# Designing a two-helix binder against an MmcQ/YjbR family protein

The target is an MmcQ/YjbR family DNA-binding protein from *Enterococcus diestrammenae*, and the binder is a 64-residue miniprotein.

Target sequence: MLQRAVVSEYISTNFGTSEDFLFEKHPSFGVFRHPISGKWFGVLMEIPRRKLYVSEADDEDIVILNVKINPELGEILRNKPGIYAAYHMNKQHWVSLDLSQLSELSEVVQLVEDSFKLTR

Starting binder sequence: MLTKREQGIQQKKAVHKFGSAFQENLEDALADPSVSEEDKKTFIKIVDDIFSVLDAFEDVLGVH

Here is the predicted structure of the unmutated complex.
């Protein structure tokens, strides 16, 4: 599975920003803000599996990365393994990437780059 | 008339849409230099509380 720290370091190093931990009651929610616009282009969260997987008996926490998408591509993206309608975010403009179903950083790079461009 | 499963799905969708609107408002407020730091902290707390309430509400309504 792709580790949270690997994704966080990639985004911080390549996009000139750092993870903001804004929420006292949700301390695992880390927000990446575009350095020019201040808009959110990535949100790392640790959530129970049941929040993404409707019929799960095991409710271990997973790490997701929320990114902005072009809404015209939403159905295509959500049909890919490990990509779901966004948790807590606008489902037309965001998707959630389940890092437990990914093995390599290269699987998220294009989506993060696209999200950064969309948030300028 | 909706089944209980369909009603639960519609209720979850409505709750989620409500929560995402508050998140979007927070995002805009944090990017707005005219919003005071005190007001930004207040919006963060409100959205943090809303996330907690929605998580609990979703758990209760997920069967209905």
């Amino acid at each position: 599975m792709l580790q949270r720290a690997v994704v966080s370091e990639y985004i911080s190093t390549n996009f000139g920003t750092s993870e903001d931990f804004l929420f006292e009651k949700h301390p695992s929610f880390g927000v990446f803000r575009h350095p020019i616009s201040g808009k959110w282009f990535g949100v790392l969260m640790e959530i129970p599996r049941r929040k993404l997987y409707v019929s799960e008996a095991d409710d271990e926490d997973i790490v997701i990365l929320n990114v902005k998408i072009n809404p015209e591509l939403g159905e295509i993206l959500r049909n890919k393994p490990g990509i779901y309608a966004a948790y807590h975010m606008n489902k037309q403009h965001w998707v959630s990437l389940d890092l437990s179903q990914l093995s390599e950083l290269s699987e998220v790079v294009q989506l993060v780059e696209d999200s950064f461009k969309l948030t300028r | 008339m909706l089944t209980k499963r369909e009603q639960g799905i519609q209720q979850k969708k409505a709750v989620h849409k409500f929560g995402s609107a508050f998140q979007e408002n927070l995002e805009d407020a944090l990017a707005d230099p005219s919003v005071s730091e005190e007001d930004k902290k207040t919006f963060i707390k409100i959205v943090d509380d809303i996330f907690s309430v929605l998580d609990a509400f979703e758990d209760v309504l997920g069967v209905h």

Two binder helices lie across the target site. Helix 1 runs past target residues Trp40, Lys39, His88 and Asn90, while helix 2 covers Phe23, Lys25, Lys51 and His88. The site mixes aromatic surface (Phe23, Phe29, Trp40, Tyr87) with basic residues (Lys25, Lys39, Arg50, Lys51, Lys91), and much of it is loop with exposed backbone. The structures are computed models, and every verdict on binding is likewise a prediction, scored from a modeled interface rather than measured.

Each round changes the reference, meaning the best design so far. A change is carried forward only if the result is predicted to be better.

Round 1. The substitution is V47A, in helix 2 of the binder. Val47 rests against target Phe23, giving a small greasy contact near the middle of that helix. The calculation sees essentially no difference, so the reference stays as it is. Ala47 only grazes Phe23, and binder Leu30 also loses a backbone hydrogen bond to target Arg33. The likely reading is that Val47 contributes little that the rest of the interface cannot cover.

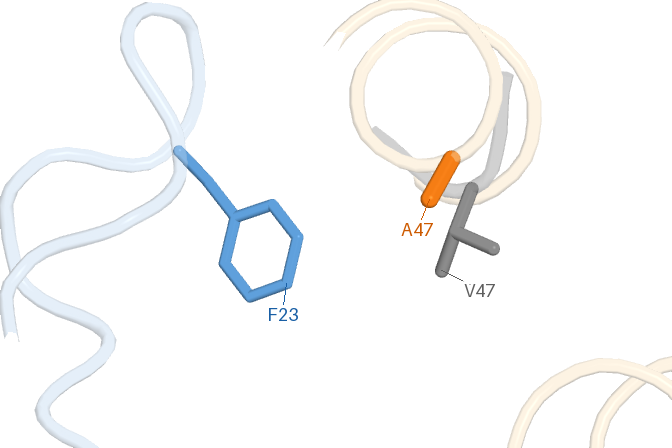
V47A in close-up, with the old side chain in gray, the new one in orange and target Phe23 in blue. Here and below, any dashes link polar atoms that lie close in one sampled model; the description keeps to bonds found in a majority of the models.

Round 2. Next comes D48N, one position along in helix 2. Asp48 lies against target Phe23 and Lys25, and its side chain hydrogen-bonds to the backbone of Glu24 and Lys25 and to His26. The substitution is strongly disfavored by the calculation, and Asp48 is kept. The model does not settle on a position for Asn48. Asparagine is close to aspartate in size but carries no charge, so the loss of a negative group beside Lys25 is a plausible cause.

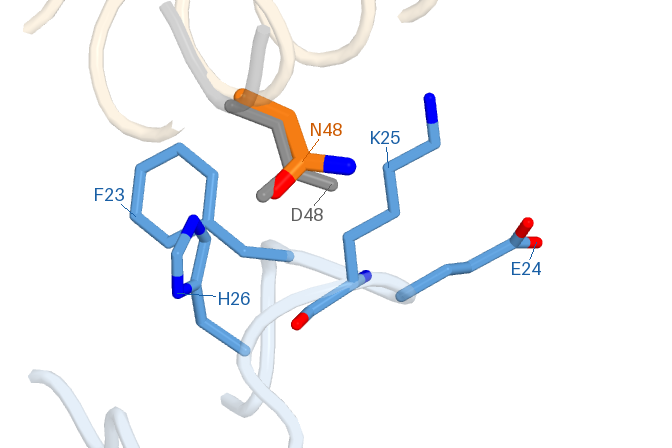
D48N beside target residues Phe23, Glu24, Lys25 and His26.

Round 3. I44L swaps one greasy side chain for another of equal size. Ile44, in helix 2, sits against target Leu22 and Phe23. The predicted effect is negative, and the reference is unchanged. Leu44 still reaches both residues, so its own contacts do not explain the result. Binder Phe51 loses its contact with target Phe29, but the same loss in round 1 came at no predicted cost. A difference in side-chain shape is the most that can be suggested.

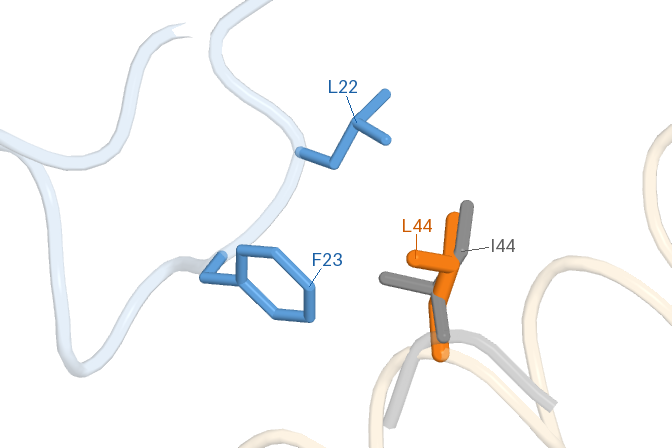
I44L against target residues Leu22 and Phe23.

Round 4. Two substitutions arrive together, D28K + D55P. Asp28, in helix 1, forms a salt bridge with target Lys39. Asp55, in helix 2, hydrogen-bonds through its side chain to Tyr87 and His88 and through its backbone to Lys51. The pair is expected to hurt binding, and neither is kept. Lys28 has no stable partner on the target, and Pro55 makes only slight contact with Lys51 and Tyr87. Both changes remove an acid from a basic surface, which probably matters, but the round cannot divide the blame.

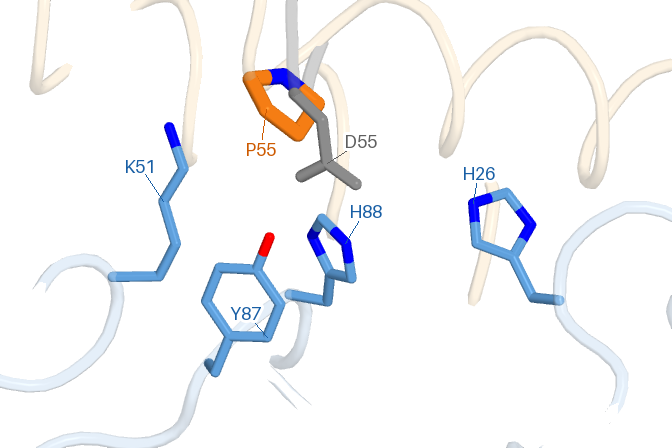
D55P near target residues His26, Lys51, Tyr87 and His88.

Round 5. E27Y changes a helix 1 residue at the center of the Trp40 contact. Glu27 lies along target Lys39 and Trp40, hydrogen-bonds to the backbone of Trp40 and forms a salt bridge with Lys68. The calculation disfavors the tyrosine, so Glu27 remains. Tyr27 has no reliably modeled position. It is bulkier than glutamate and has no charge to offer the lysines, and either difference could be responsible.

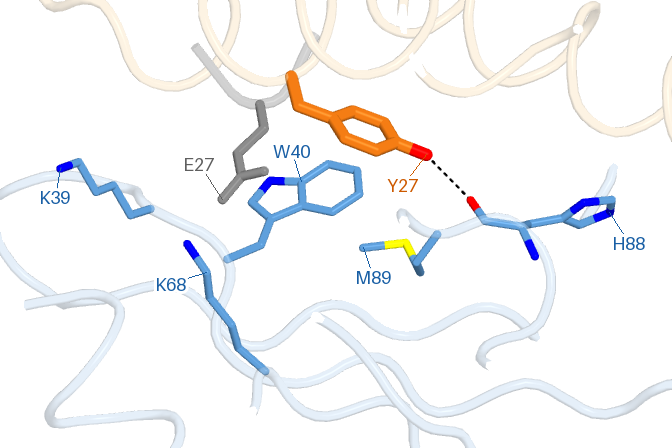
E27Y near target residues Trp40, Lys39, Lys68, His88 and Met89.

Round 6. I44M returns to the helix 2 position facing target Leu22 and Phe23, this time with a longer, unbranched side chain. It is predicted to diminish binding greatly, and Ile44 stays. The model leaves Met44 without a dependable placement. Methionine is still greasy, so hydrophobicity alone does not seem to be enough here; its greater length and flexibility may fit poorly.

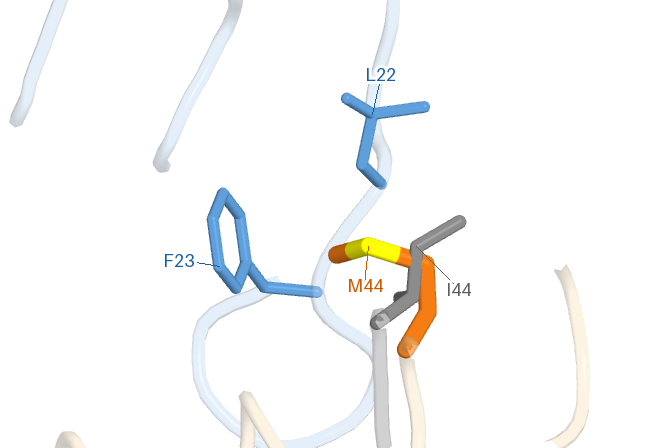
I44M facing target residues Leu22 and Phe23.

Round 7. A31M enlarges a small residue near the end of helix 1. Ala31 touches target Gly38 and little else. The predicted effect is close to nil, and the reference does not change. Met31 extends its contact to Ser37 as well as Gly38, while Leu30 loses its backbone hydrogen bond to Arg33. The extra contact seems to earn little, perhaps because this stretch of the target offers no greasy surface to cover.

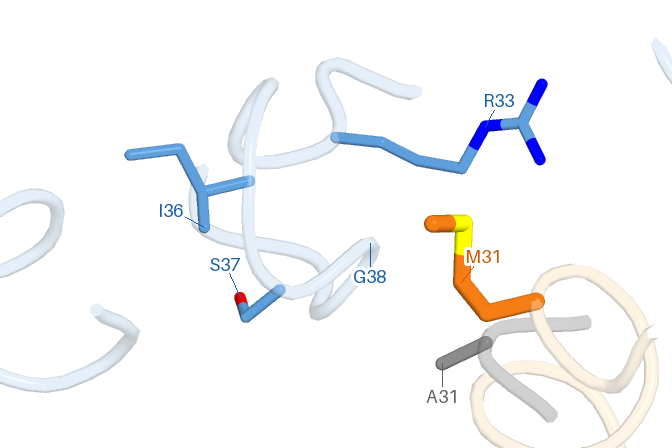
A31M beside target residues Ser37, Gly38, Arg33 and Ile36.

Round 8. L26I + L30T alters two helix 1 leucines at once. Leu26 sits against target Phe23 and Trp40, and Leu30 makes a backbone hydrogen bond to Arg33. Together the changes are expected to hurt, and both are dropped. Ile26 keeps no steady contact with the target, Thr30 has only faint ones, and Glu27 loses its hydrogen bond to the backbone of Trp40. Weaker greasy contact with Phe23 and Trp40 is a reasonable explanation, though the two changes cannot be separated.

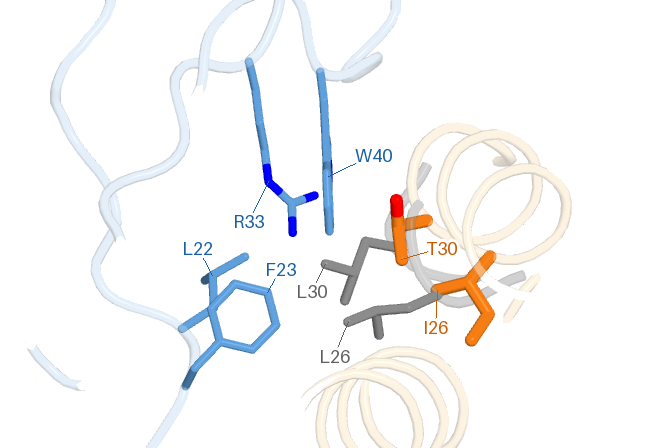
L26I and L30T near target residues Phe23, Trp40, Leu22 and Arg33.

Round 9. A31Y + I44F places an aromatic ring on each helix. Ala31 has its small contact with target Gly38, and Ile44 has Leu22 and Phe23. The predicted effect is negative and large, so the reference holds. Neither new ring is positioned with confidence. Both side chains are much larger than those they replace, and crowding is a fair guess, but the round does not show which one does the damage.

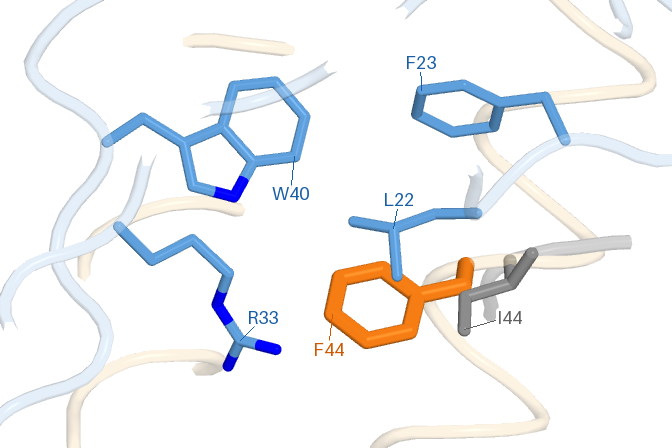
I44F near target residues Leu22, Phe23, Arg33 and Trp40.

Round 10. I44Y tests an aromatic residue at position 44 alone. The starting point is again Ile44 in helix 2, against target Leu22 and Phe23. The calculation disfavors this substitution by a wide margin, and isoleucine is retained. Tyr44 has no trustworthy position in the model. As with methionine, the side chain is longer than isoleucine, which suggests limited room beside Leu22 and Phe23.

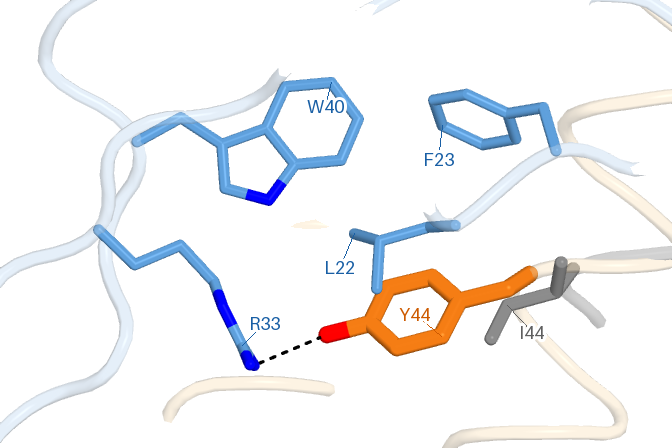
I44Y near target residues Leu22, Phe23, Arg33 and Trp40.

Round 11. H16Q is at the start of the helix 1 contact region. His16 hydrogen-bonds to the backbone of target His88 and lies against His88 and Lys91. Glutamine is predicted to boost binding by a large margin, and H16Q becomes part of the reference. Gln16 hydrogen-bonds to the backbone of both His88 and Met89 and still touches His88. A flexible amide that can both donate and accept hydrogen bonds suits exposed loop backbone, which probably helps. Some contacts elsewhere are lost, including the hydrogen bond from Glu24 to Asn90.

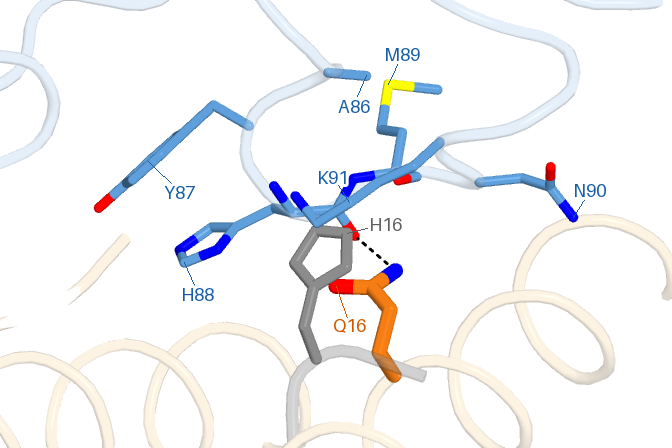
H16Q along target residues His88, Met89, Ala86, Tyr87, Asn90 and Lys91.

Round 12. E27Q + H64N is built on that new reference. Glu27 now lies against target Lys39 and Trp40 without its earlier hydrogen bond. His64, the binder's last residue, touches Lys51 and hydrogen-bonds to its backbone. The pair is expected to help, and both changes are carried forward. Gln27 keeps its two contacts and hydrogen-bonds to the backbone of Trp40. Asn64 moves to new partners, hydrogen-bonding to the backbone of Ala85 and to Lys91 and resting on Tyr87. Two uncharged amides reaching polar groups may explain the gain, but the credit has to be shared.

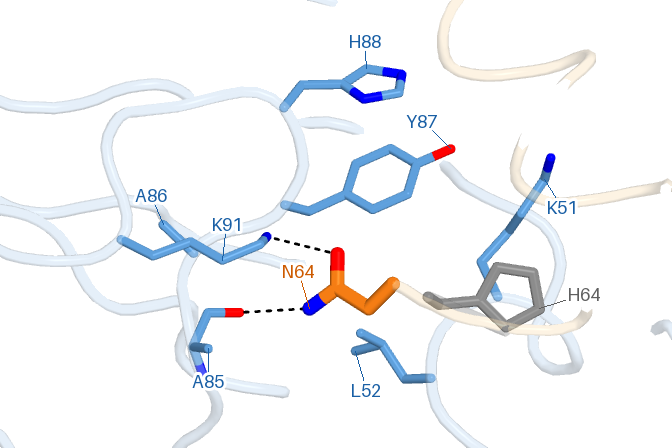
H64N near target residues Ala85, Tyr87, Lys91, Lys51, Leu52, Ala86 and His88.

Round 13. S20N lies one helical turn on from Gln16. In the current reference Ser20 has only faint contact with target Met89 and Asn90. The calculation favors asparagine, and S20N joins the reference. Asn20 hydrogen-bonds to the backbone of Asn90 and rests against that residue. Serine is probably too short to do this well, while the longer amide can reach the loop.

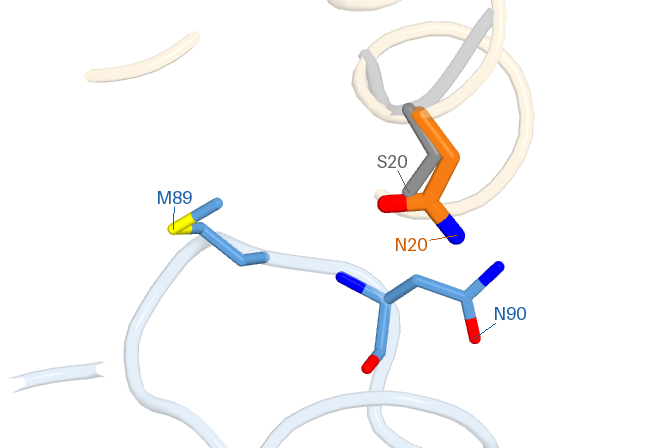
S20N beside target residues Met89 and Asn90.

Round 14. L54I exchanges two greasy residues of equal size in helix 2. Leu54 sits against target His88. The predicted effect is negative, and leucine stays. Ile54 still touches His88, but nearby Glu58 loses contacts with Lys51 and Tyr87 and a hydrogen bond to His88. The changed branching may disturb that neighbor, although the link is only an inference.

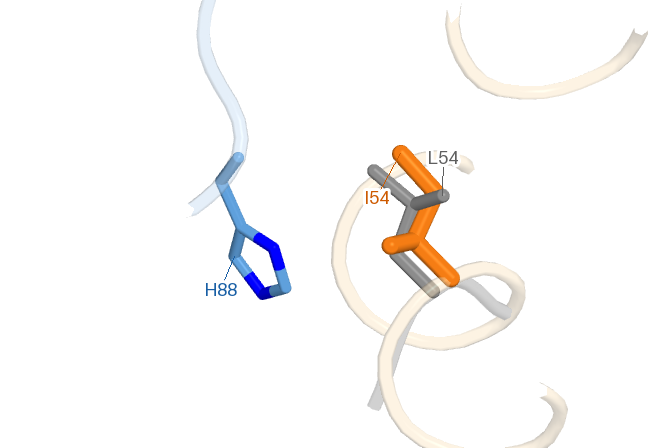
L54I against target His88.

Round 15. N20Q + L54W lengthens one side chain on helix 1 and enlarges one on helix 2. Asn20 hydrogen-bonds to the backbone of target Asn90, and Leu54 covers His88. Together they are predicted to diminish binding sharply, and neither is adopted. Gln20 does find hydrogen bonds, to the backbone of Met89 and to Asn90, and Trp54 still touches His88. However, Gln16 loses both its contact with His88 and its hydrogen bond there. The bulk of tryptophan could be pushing the helices out of place, but the round does not isolate it.

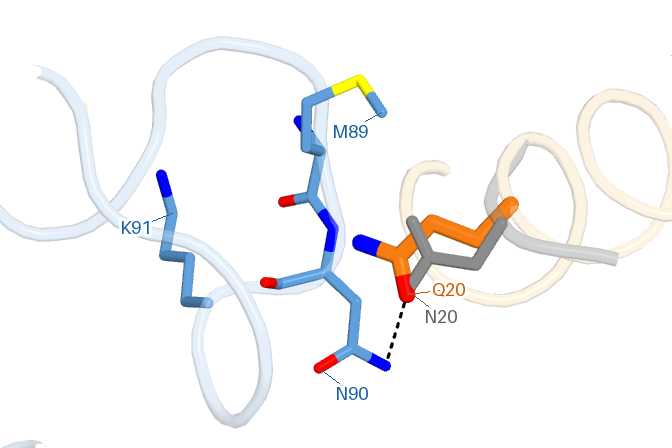
N20Q near target residues Met89, Asn90 and Lys91.

Round 16. L26Q puts a polar side chain where Leu26 lies against target Phe23 and Trp40. It is expected to hurt, so Leu26 is kept. Gln26 holds on to Trp40 but not Phe23, and Gln23 loses its hydrogen bond to the backbone of His88. A polar amide is a poor match for a greasy aromatic surface, which likely accounts for at least part of the drop.

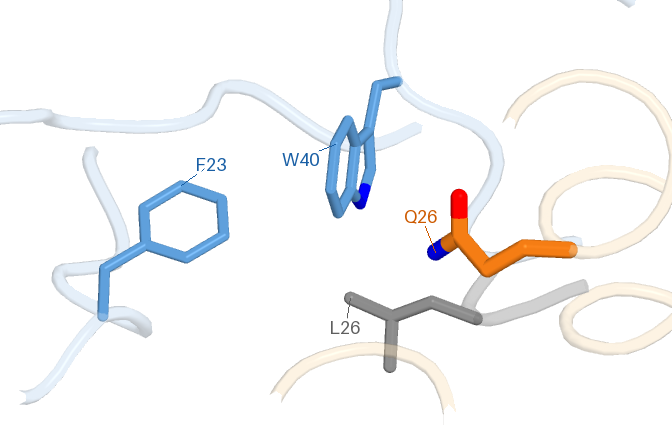
L26Q near target residues Phe23 and Trp40.

Round 17. A31K + L54P touches both helices. Ala31 now only brushes target Arg33 and Ser37, while Leu54 covers His88. The calculation disfavors the pair heavily, and the reference stands. Lys31 gains a hydrogen bond to the backbone of Ser37, but Pro54 nearly loses His88, and Gln16 loses its hold on the same residue. Proline disrupts helices, so it is a natural suspect, though not a proven one.

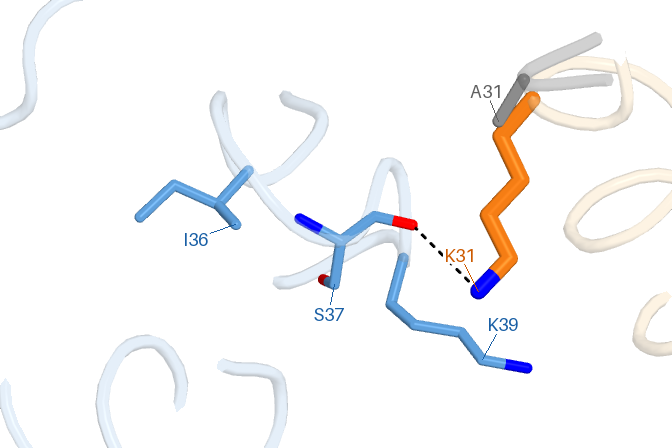
A31K near target residues Ser37, Ile36 and Lys39.

Round 18. F51I replaces an aromatic ring in helix 2. Phe51 lies among target Phe23, His26, Phe29 and His88. The predicted effect is strongly negative, and phenylalanine remains. Ile51 still touches all four residues, so the list of contacts does not explain the size of the drop. All four neighbors are aromatic, and losing a flat ring among them is the likeliest reason.

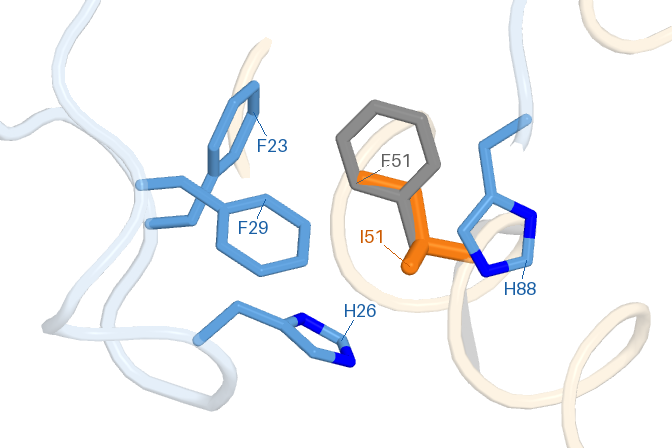
F51I among target residues Phe23, His26, Phe29 and His88.

Round 19. A31I tries a branched greasy residue near the end of helix 1. Ala31 has faint contact with target Arg33 and Ser37. The calculation is indifferent, and alanine is retained. Ile31 adds only a slight touch on Gly38, so there is little new contact to reward.

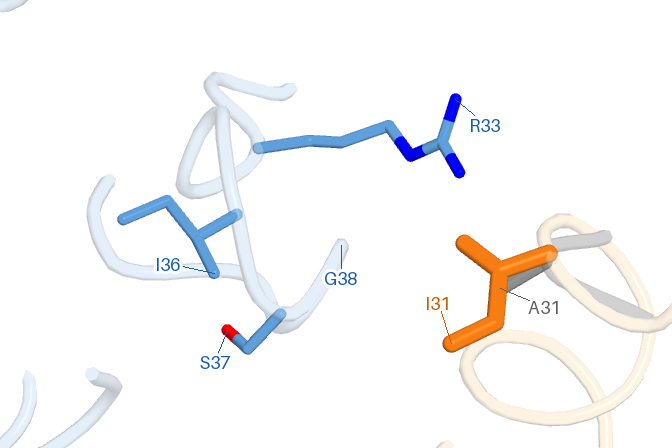
A31I near target residues Arg33, Ser37, Gly38 and Ile36.

The overall best is the design from round 13, which carries H16Q + E27Q + S20N + H64N and is predicted to bind far better than the start.

Final binder sequence: MLTKREQGIQQKKAVQKFGNAFQENLQDALADPSVSEEDKKTFIKIVDDIFSVLDAFEDVLGVN

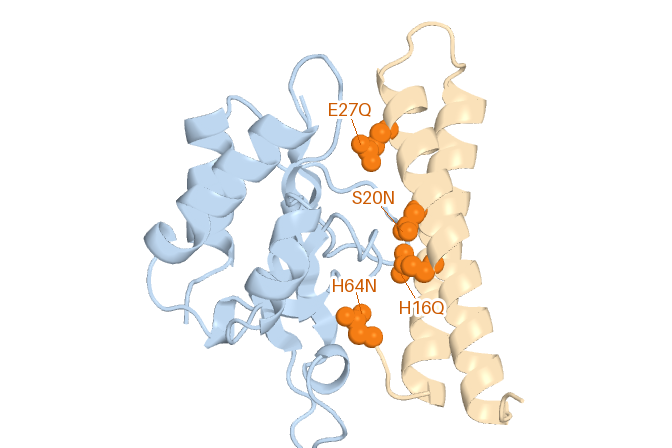
The whole final complex, with the target in pale blue, the binder in pale orange and the side chains that differ from the start as orange spheres.

What does this target want from a binder? The predictions favor a greasy core flanked by acids and amides. Opposite target Phe23, position 44 calls for isoleucine: leucine is predicted to be worse, and methionine and tyrosine much worse. Position 51 calls for phenylalanine among the target's aromatic residues. Leucine is the best residue tried at 26, facing Phe23 and Trp40, and at 54, against His88, though some of the alternatives there were tested only in pairs. Position 47 is more forgiving, since alanine does about as well as valine.

Around that core, the basic residues favor acids. Asp48, beside Lys25, has the clearest support. Asp28 and Asp55 face Lys39 and Lys51, but they were changed only together, so their separate worth is uncertain.

The exposed loop from His88 to Asn90 favors amides that hydrogen-bond to its backbone: glutamine at 16 and asparagine at 20. Glutamine at 27 and asparagine at 64 look promising as a pair. Position 31 offers little to gain, as methionine and isoleucine leave the prediction unchanged.

The things to avoid are oversized side chains at 44, polar ones at 26, the loss of the ring at 51 and the loss of the charge at 48. Proline within helix 2 is also a poor bet, although both tests of it came with a second change.